Scientist: The target is the polymerase nucleotidyl transferase domain from Desulfoluna, and the binder is a nanobody.
Target sequence: MKRFGLKPSEIMAIQMAAARFPSVESILIFGSRAKGTEKAASDIDLAVKGEGVSPEEILKLKDILEEETLIPYFFDIIHYNTLQSPALRSHIHRVGKAIYRKTASS
Starting nanobody sequence: QVQLVESGGGSVQAGGSLRLSCAASGYTRLIDNMGWFRQAPGKEREGVAALNTRGGSTYYADSVKGRFTVSLDNAKNTVYLQMNSLKPEDTALYYCAARMFSHRLTIDVDRYEYWGQGTQVTVSA

Predicted structure:
Amino acid sequence: MKRFGLKPSEIMAIQMAAARFPSVESILIFGSRAKGTEKAASDIDLAVKGEGVSPEEILKLKDILEEETLIPYFFDIIHYNTLQSPALRSHIHRVGKAIYRKTASS
Amino acid sequence: QVQLVESGGGSVQAGGSLRLSCAASGYTRLIDNMGWFRQAPGKEREGVAALNTRGGSTYYADSVKGRFTVSLDNAKNTVYLQMNSLKPEDTALYYCAARMFSHRLTIDVDRYEYWGQGTQVTVSA
């Protein structure tokens, strides 16, 4: 069964890509796919949480998701911890749903 | 880790022109879209114009098409909004905004990560 308009294999691929970045603590999906209002070709909107996440890591994650997986959609990725927009932060709090959480290794 | 500073706001009579500027600093090489938004008293913030920083494509709200022009000076990391044929309805606090890590151009306020503090534009009848 699909979640967020994505196959289970696609959700797994997002989780596996994120796990390659130890600095990423969690990822929320937001936007139309989190609200259930997505169109067939809607982008996947992700908010990445992690204080130590760099812009270069987000760019690399985006490249992995778009070029190395079989996910047939584009990604819009934001770094949650550096947001300057209260409106976008509130939107993510209201509609965002966790799609990945880093497992503690400690 | 992007800072945006708007300037160029002011008061003008209907039919006049103003040019807004937005200087970006910080991780500017990773910015994919820059846009202008506005908020009139008692209204929600709305998108006005946006520009893709790589290819230069633009998008305008219907209410400003033909009157406003967004442009980019890459050497100065500065986006401009040329506002012509101004109307009293254009009176608002104007914000510059930026987003990273996207291929699509949008004026959707919920898509922009970084924001300036705004510059006031007042158009008198």
All structures and binding outcomes discussed here are computational estimates based on modelled interfaces; none has been measured. First mutation: S102R, in CDR3. Would you expect it to loosen this binder's predicted hold on the target?

Colleague: Yes, the predicted hold loosens, so the starting design stays the current lead. Ser102 makes a hydrogen bond to the target's Asp76, on a strand. Arg102 can't be placed with any confidence, so that bond is gone from the model. Arginine's positive charge might have seemed a good match for an aspartate, but its much larger side chain may not fit where a small serine does.

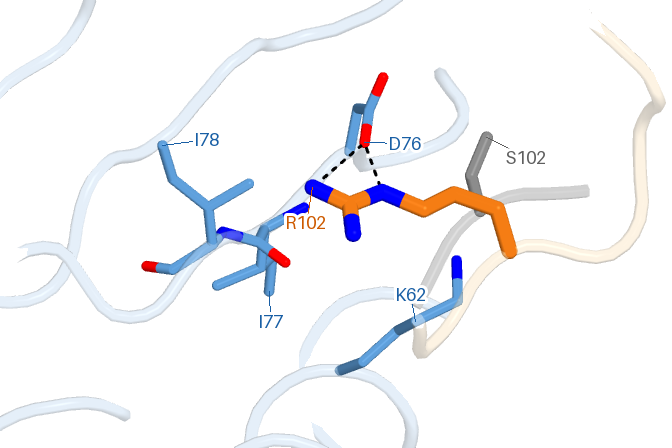
S102R in close-up, with the old side chain in gray, the new one in orange and the target's Lys62, Asp76, Ile77 and Ile78 in blue. These views use one predicted model apiece and draw its polar contacts as dashes; the discussion ignores those that don't recur across predictions.

Scientist: Next is L30F, in CDR1. Does it reduce the binder's predicted affinity for the target?

Colleague: No, it raises it, and the L30F mutant becomes the current lead. Leu30 rests against the target's Pro55 alone. Phe30 keeps that contact and adds Glu56 and Leu59, on the same helical surface. The likely reason is size: a broad aromatic ring can cover more of this largely nonpolar patch. Elsewhere, the binder's Tyr114 gains contact with Thr82, while Phe101 loses a backbone hydrogen bond with Ile77.

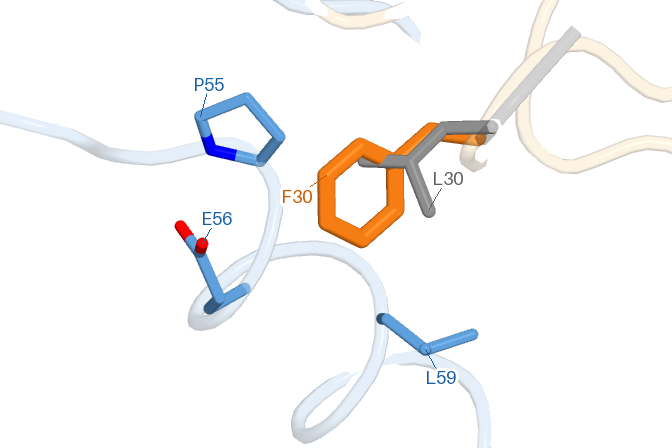
L30F in close-up, with the target's Pro55, Glu56 and Leu59.

Scientist: On top of L30F, then, take E113D in CDR3. What is its expected binding outcome?

Colleague: Probably much diminished binding, so the current lead stays. Glu113 pairs with the target's Gln84 backbone to backbone, and its side chain lies against Ile78 and Leu83. Asp113 keeps only Leu83, and reaches the Gln84 backbone through its side chain instead. The neighbours suffer too: Tyr114 loses both its hydrogen bond to Thr82 and its contact with that residue, and Trp115 loses its backbone hydrogen bond to Gln84. Phe101 does regain its backbone bond with Ile77, but that evidently doesn't compensate. The charge is the same in both residues, so the trouble probably comes from the shorter side chain and the disturbed backbone pairing.

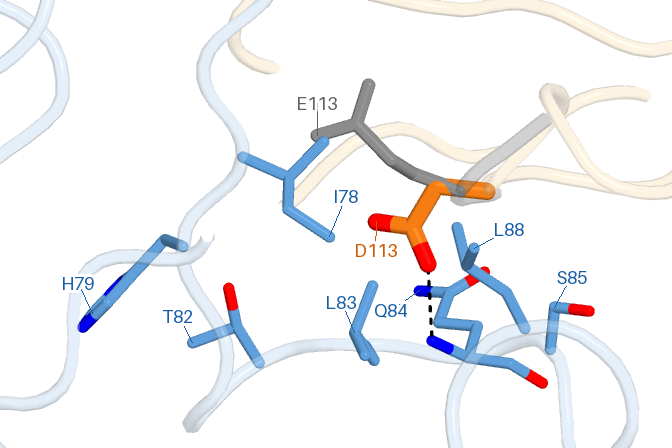
E113D in close-up, with the target's Ile78, His79, Thr82, Leu83, Gln84, Ser85 and Leu88.

Scientist: Had D110E been chosen, also in CDR3, would the binder be predicted to hold the target more firmly?

Colleague: No, about as firmly as before, so the current lead is unchanged. Asp110 has only a glancing contact with the target's Leu88. Glu110 is longer and reaches more residues, namely Ala87, Leu88, His91 and Arg94, but every one of those contacts is just as slight. Extra reach with the same negative charge seems to buy nothing here.

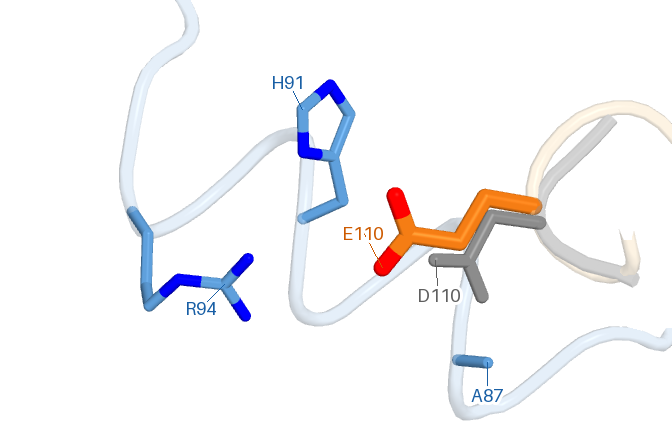
D110E in close-up, with the target's Ala87, His91 and Arg94.

Scientist: I'm tempted to drop R29N, in CDR1, from the panel. Would that mean missing a better predicted binder?

Colleague: No, it is predicted to bind about the same, and the lead stays put. That is worth noticing, because Arg29 forms a salt bridge with the target's Glu56, and Asn29 has no lasting contact with the target at all. The inference is that this salt bridge adds little to predicted binding, perhaps because a flexible, water-exposed charge pair often gains little overall.

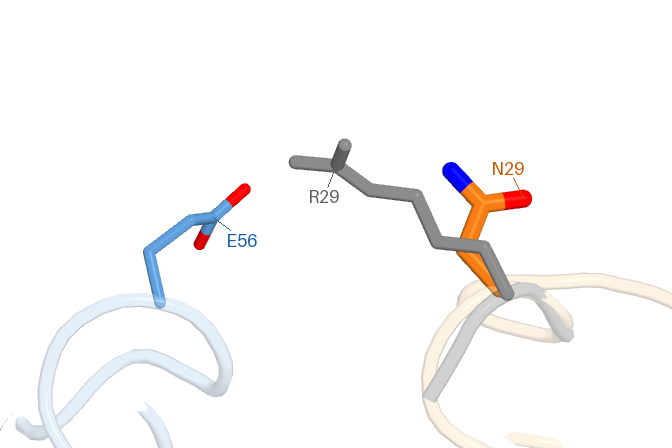
R29N in close-up, with the target's Glu56.

Scientist: Now F101Q, in CDR3. Is it true that it would leave predicted binding to the target unaffected?

Colleague: No, predicted binding would drop sharply, and the current lead stands. Phe101 sits against Pro55, Ile58 and Leu59, a greasy stretch of the target's helical surface. Gln101 has no dependable position in the model. A polar amide is a poor substitute for an aromatic ring among nonpolar neighbours, which probably accounts for much of the loss.

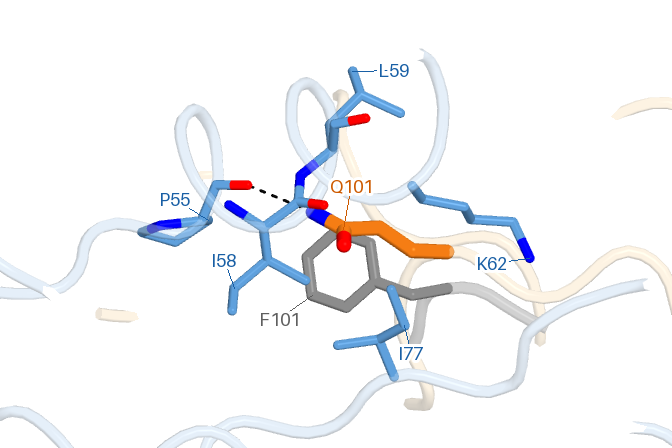
F101Q in close-up, with the target's Pro55, Ile58, Leu59, Lys62 and Ile77.

Scientist: Back to position 110, this time with D110L. Would you expect it to loosen the binder's predicted hold?

Colleague: No, it tightens it, and the L30F/D110L mutant is now the current lead. Where Asp110 only grazes Leu88, Leu110 settles against the target's Ala87. Swapping a charged side chain for a nonpolar one plausibly suits that small hydrophobic spot. The gain comes even though Ser102 loses its hydrogen bond to Asp76 in this model.

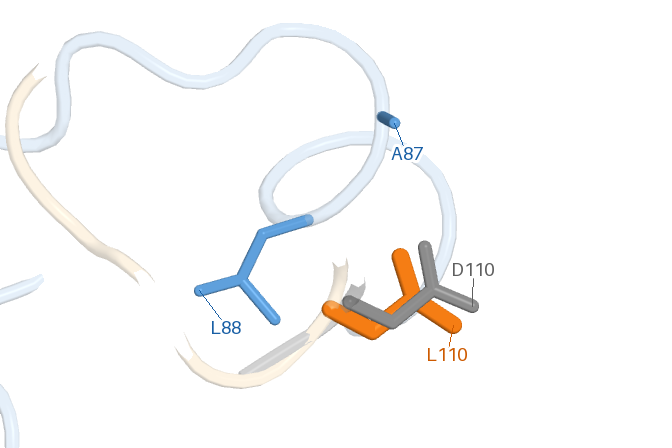
D110L in close-up, with the target's Ala87 and Leu88.

Scientist: What if that new leucine becomes a lysine, L110K? Does that reduce the binder's predicted affinity for the target?

Colleague: Yes, it reduces it by a large margin, so Leu110 stays in the lead. Lys110 gives up the contact with Ala87 and keeps only a faint one with Leu88. The Ser102 hydrogen bond to Asp76 returns, without rescuing the mutant. A positively charged side chain probably fits poorly beside alanine and leucine, though the lost contact looks small for so large a drop.

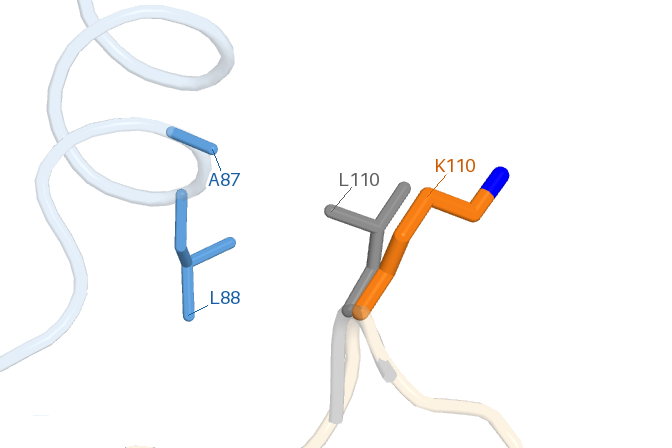
L110K in close-up, with the target's Ala87 and Leu88.

Scientist: Position 30 again: F30N, replacing the phenylalanine the lead now carries. What is the expected binding outcome?

Colleague: Probably diminished binding, so the lead keeps Phe30. The phenylalanine covers Pro55, Glu56 and Leu59, whereas Asn30 makes only marginal contact with Leu59. Asparagine is both smaller and polar, so it likely can't replace the ring's nonpolar coverage.

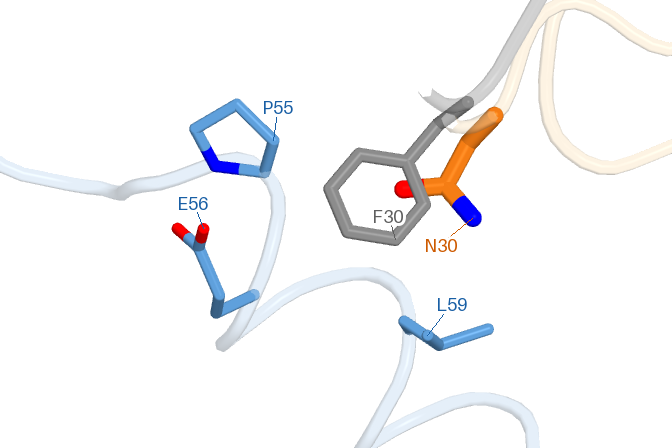
F30N in close-up, with the target's Pro55, Glu56 and Leu59.

Scientist: Had R111G been chosen, in CDR3, would the binder be predicted to hold on more firmly?

Colleague: No, about as firmly as before, and the lead is unchanged. In the current lead, Arg111 forms salt bridges with both Asp45 and Asp76, on the target's strands. Gly111 has no side chain to do that, and Arg99 loses its own salt bridge with Asp76 as well. On the other side of the ledger, Ser102 now contacts Asp76 and hydrogen-bonds to it, and Phe101 regains its backbone bond with Ile77. Those gains may offset the lost charge pairs.

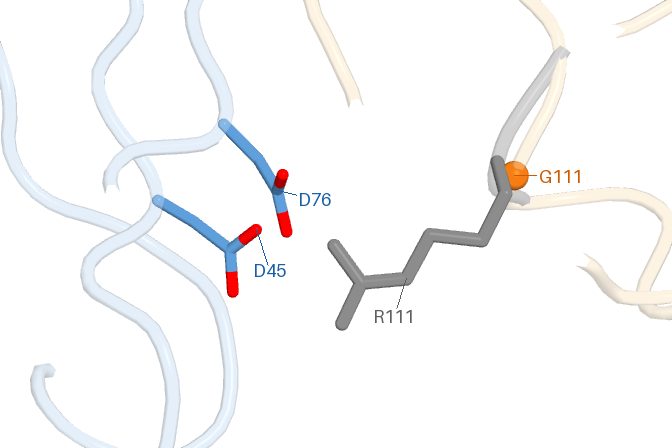
R111G in close-up, with the target's Asp45 and Asp76.

Scientist: I'm tempted to drop R99P, another CDR3 mutation, from the panel. Would I miss a better predicted binder?

Colleague: No, drop it; predicted binding declines severely, and the lead stays. Arg99 forms a salt bridge with the target's Asp76. Pro99 carries no charge to replace it, and the model can't settle on a position for it. Proline also restricts the backbone, so the loop itself may be disturbed. That could be why the damage is so much greater than in R111G, where the Arg99 salt bridge disappears too.

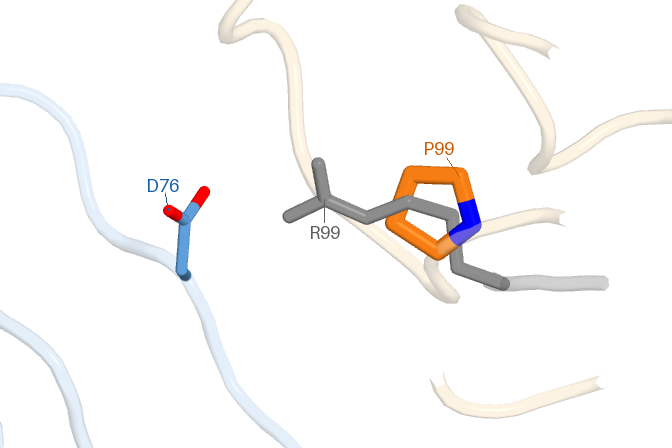
R99P in close-up, with the target's Asp76.

Scientist: Then F101G. Is it true that it would leave predicted binding unaffected?

Colleague: No, predicted binding would fall a long way, so the lead keeps Phe101. The ring's contacts with Pro55, Ile58 and Leu59 all vanish. Gly101 offers only a backbone hydrogen bond to Lys62, and Tyr114 loses both its hydrogen bond to Thr82 and its contact there. With no side chain at all, glycine presumably leaves the nonpolar surface uncovered.

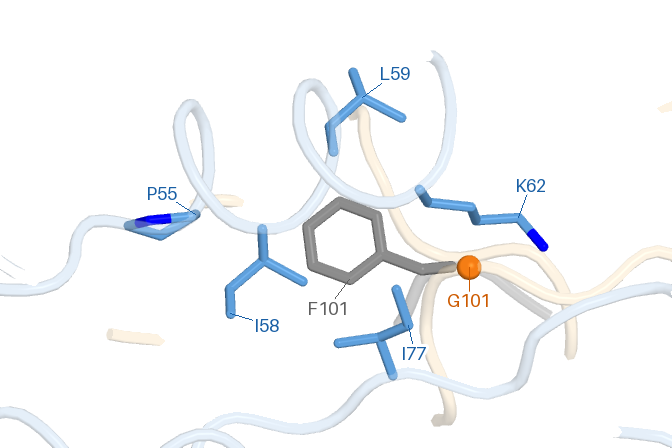
F101G in close-up, with the target's Pro55, Ile58, Leu59, Lys62 and Ile77.

Scientist: The lead has changed since R29N was first modelled, so let me ask about it again. Would you now expect it to loosen the binder's predicted hold?

Colleague: No, the predicted hold is unchanged, and so is the lead. With Leu110 in place, Arg29 is modelled in only slight contact with Glu56, rather than in a full salt bridge. Asn29 again finds no stable partner on the target, so there is little to lose. This fits the earlier result on the previous lead.

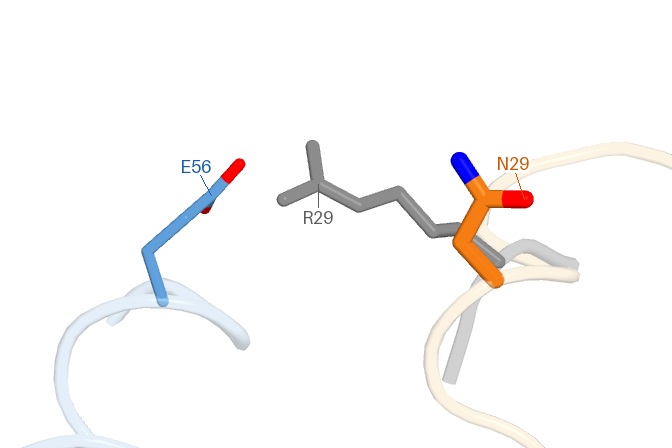
R29N in close-up on the L30F/D110L lead, with the target's Glu56.

Scientist: At position 101, what about a small nonpolar side chain? Does F101A reduce the predicted affinity for the target?

Colleague: Yes, it reduces it, though less severely than glutamine or glycine did, and the lead stays. Ala101 has only light contacts, spread over Ile58, Leu59, Lys62, Phe75, Asp76 and Ile77. Nearby, the binder's Met100 moves into contact with Pro55, and Ser102 recovers its hydrogen bond to Asp76. Alanine is nonpolar but probably too small to fill the phenylalanine's place, and the new contacts may soften the loss.

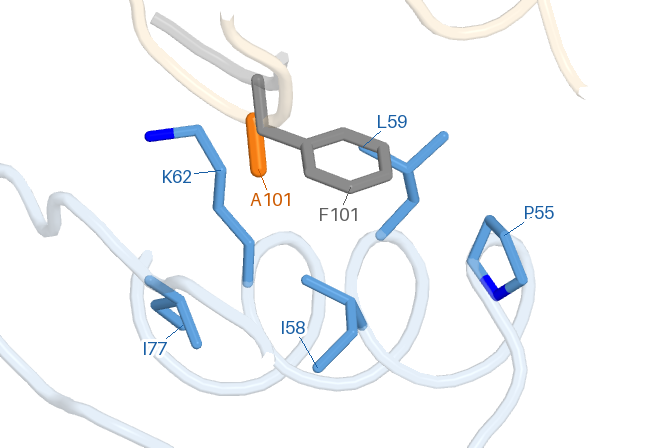
F101A in close-up, with the target's Pro55, Ile58, Leu59, Lys62 and Ile77.

Scientist: And R29S, in CDR1? What is its expected binding outcome?

Colleague: Probably unchanged binding, with the lead as it was. Arg29's slight contact with Glu56 is lost, and Ser29 makes no steady contact of its own. Like asparagine, serine is uncharged and shorter than arginine, and it costs nothing noticeable. The charge at this position seems dispensable in the predictions.

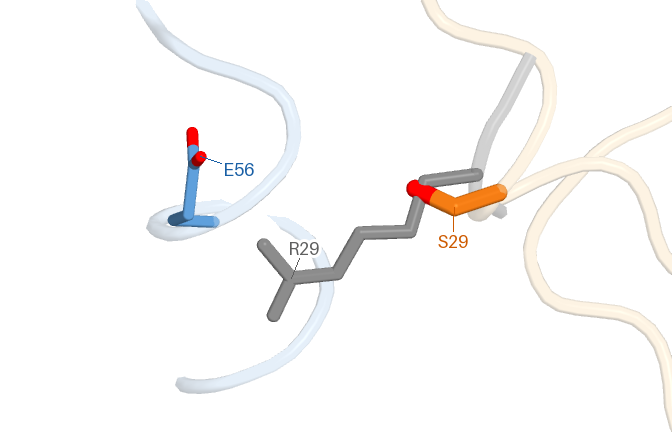
R29S in close-up, with the target's Glu56.

Scientist: Position 113 once more, now E113A. Had it been chosen, would the binder be predicted to hold the target more firmly?

Colleague: Yes, more firmly, and L30F/D110L/E113A becomes the current lead. Ala113 loses the contact with Ile78, but stays against Leu83 and keeps the backbone-to-backbone hydrogen bond with Gln84 that E113D lost. Phe101 gains both contact and a backbone bond with Ile77, and the backbone of His103 now hydrogen-bonds to Asp76. A small, uncharged side chain may simply let this stretch lie better along the target.

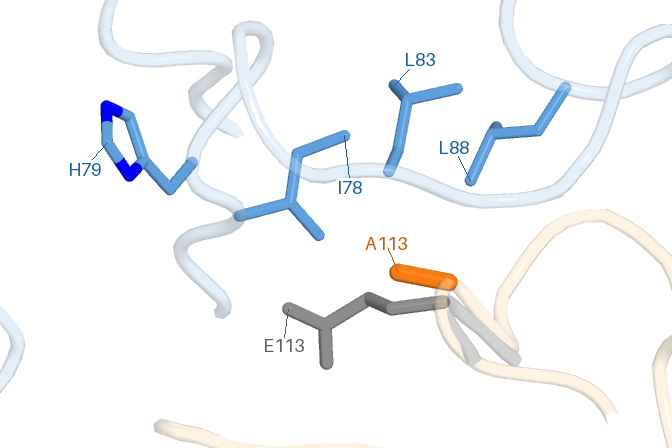
E113A in close-up, with the target's Ile78, His79, Leu83 and Leu88.

Scientist: Next door is Y112I. I'm tempted to drop that one from the panel too. Would that mean missing a better predicted binder?

Colleague: No, drop it; predicted binding declines, and the lead is unchanged. The contacts explain little of this. Tyr112 only brushes Ser85 and Leu88, and Ile112 does the same. The one recorded loss is next door, where Ala113 no longer rests against Leu83. Losing the aromatic ring might affect how the loop holds its shape, but that is a guess.

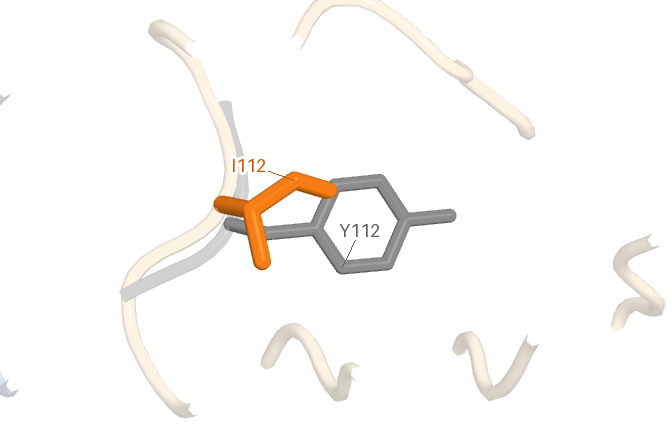
Y112I in close-up, where no target residue is close enough to be drawn.

Scientist: So which design comes out on top overall?

Colleague: The L30F/D110L/E113A mutant, which is predicted to bind far better than the starting nanobody, through an interface modelled with confidence.
Final nanobody sequence: QVQLVESGGGSVQAGGSLRLSCAASGYTRFIDNMGWFRQAPGKEREGVAALNTRGGSTYYADSVKGRFTVSLDNAKNTVYLQMNSLKPEDTALYYCAARMFSHRLTIDVLRYAYWGQGTQVTVSA

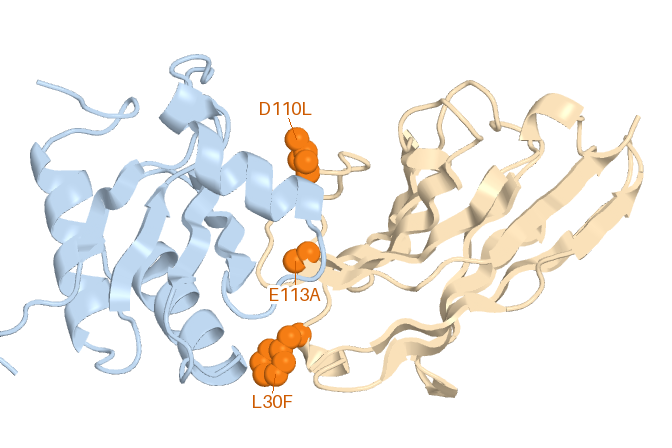
The whole final complex, with the target in pale blue, the binder in pale orange and the side chains that differ from the start as orange spheres.

Scientist: What does this target want from a binder, then?

Colleague: Above all, the predictions favor a large aromatic side chain at position 101, against the helical surface of Pro55, Ile58 and Leu59. Glutamine, glycine and alanine all do worse there, with alanine the least harmful. Position 30 serves the same surface: phenylalanine beats leucine, and asparagine falls behind.

At position 110, near Ala87 and Leu88, they favor a nonpolar leucine. Aspartate trails it, glutamate is no better than aspartate, and lysine is much worse. At position 113, they favor a small, uncharged alanine that keeps the backbone pairing with Gln84. Aspartate is the one to avoid, so being small isn't enough by itself.

Scientist: And the charged and polar positions?

Colleague: The target's acidic residues invite positive charge, but not every salt bridge matters equally. Arg29 can become asparagine or serine, and Arg111 can become glycine, with no clear predicted cost. Arg99, opposite Asp76, is best left alone. Only proline was tried there, though, so we can't separate the lost charge from a disturbed loop. Keep Ser102 small, since arginine does worse, even though its hydrogen bond to Asp76 comes and goes between models. Keep Tyr112 as well, though the contacts don't really show why.

In short, the predictions favor covering the nonpolar patches well and preserving the backbone pairing along Gln84 before adding more charge.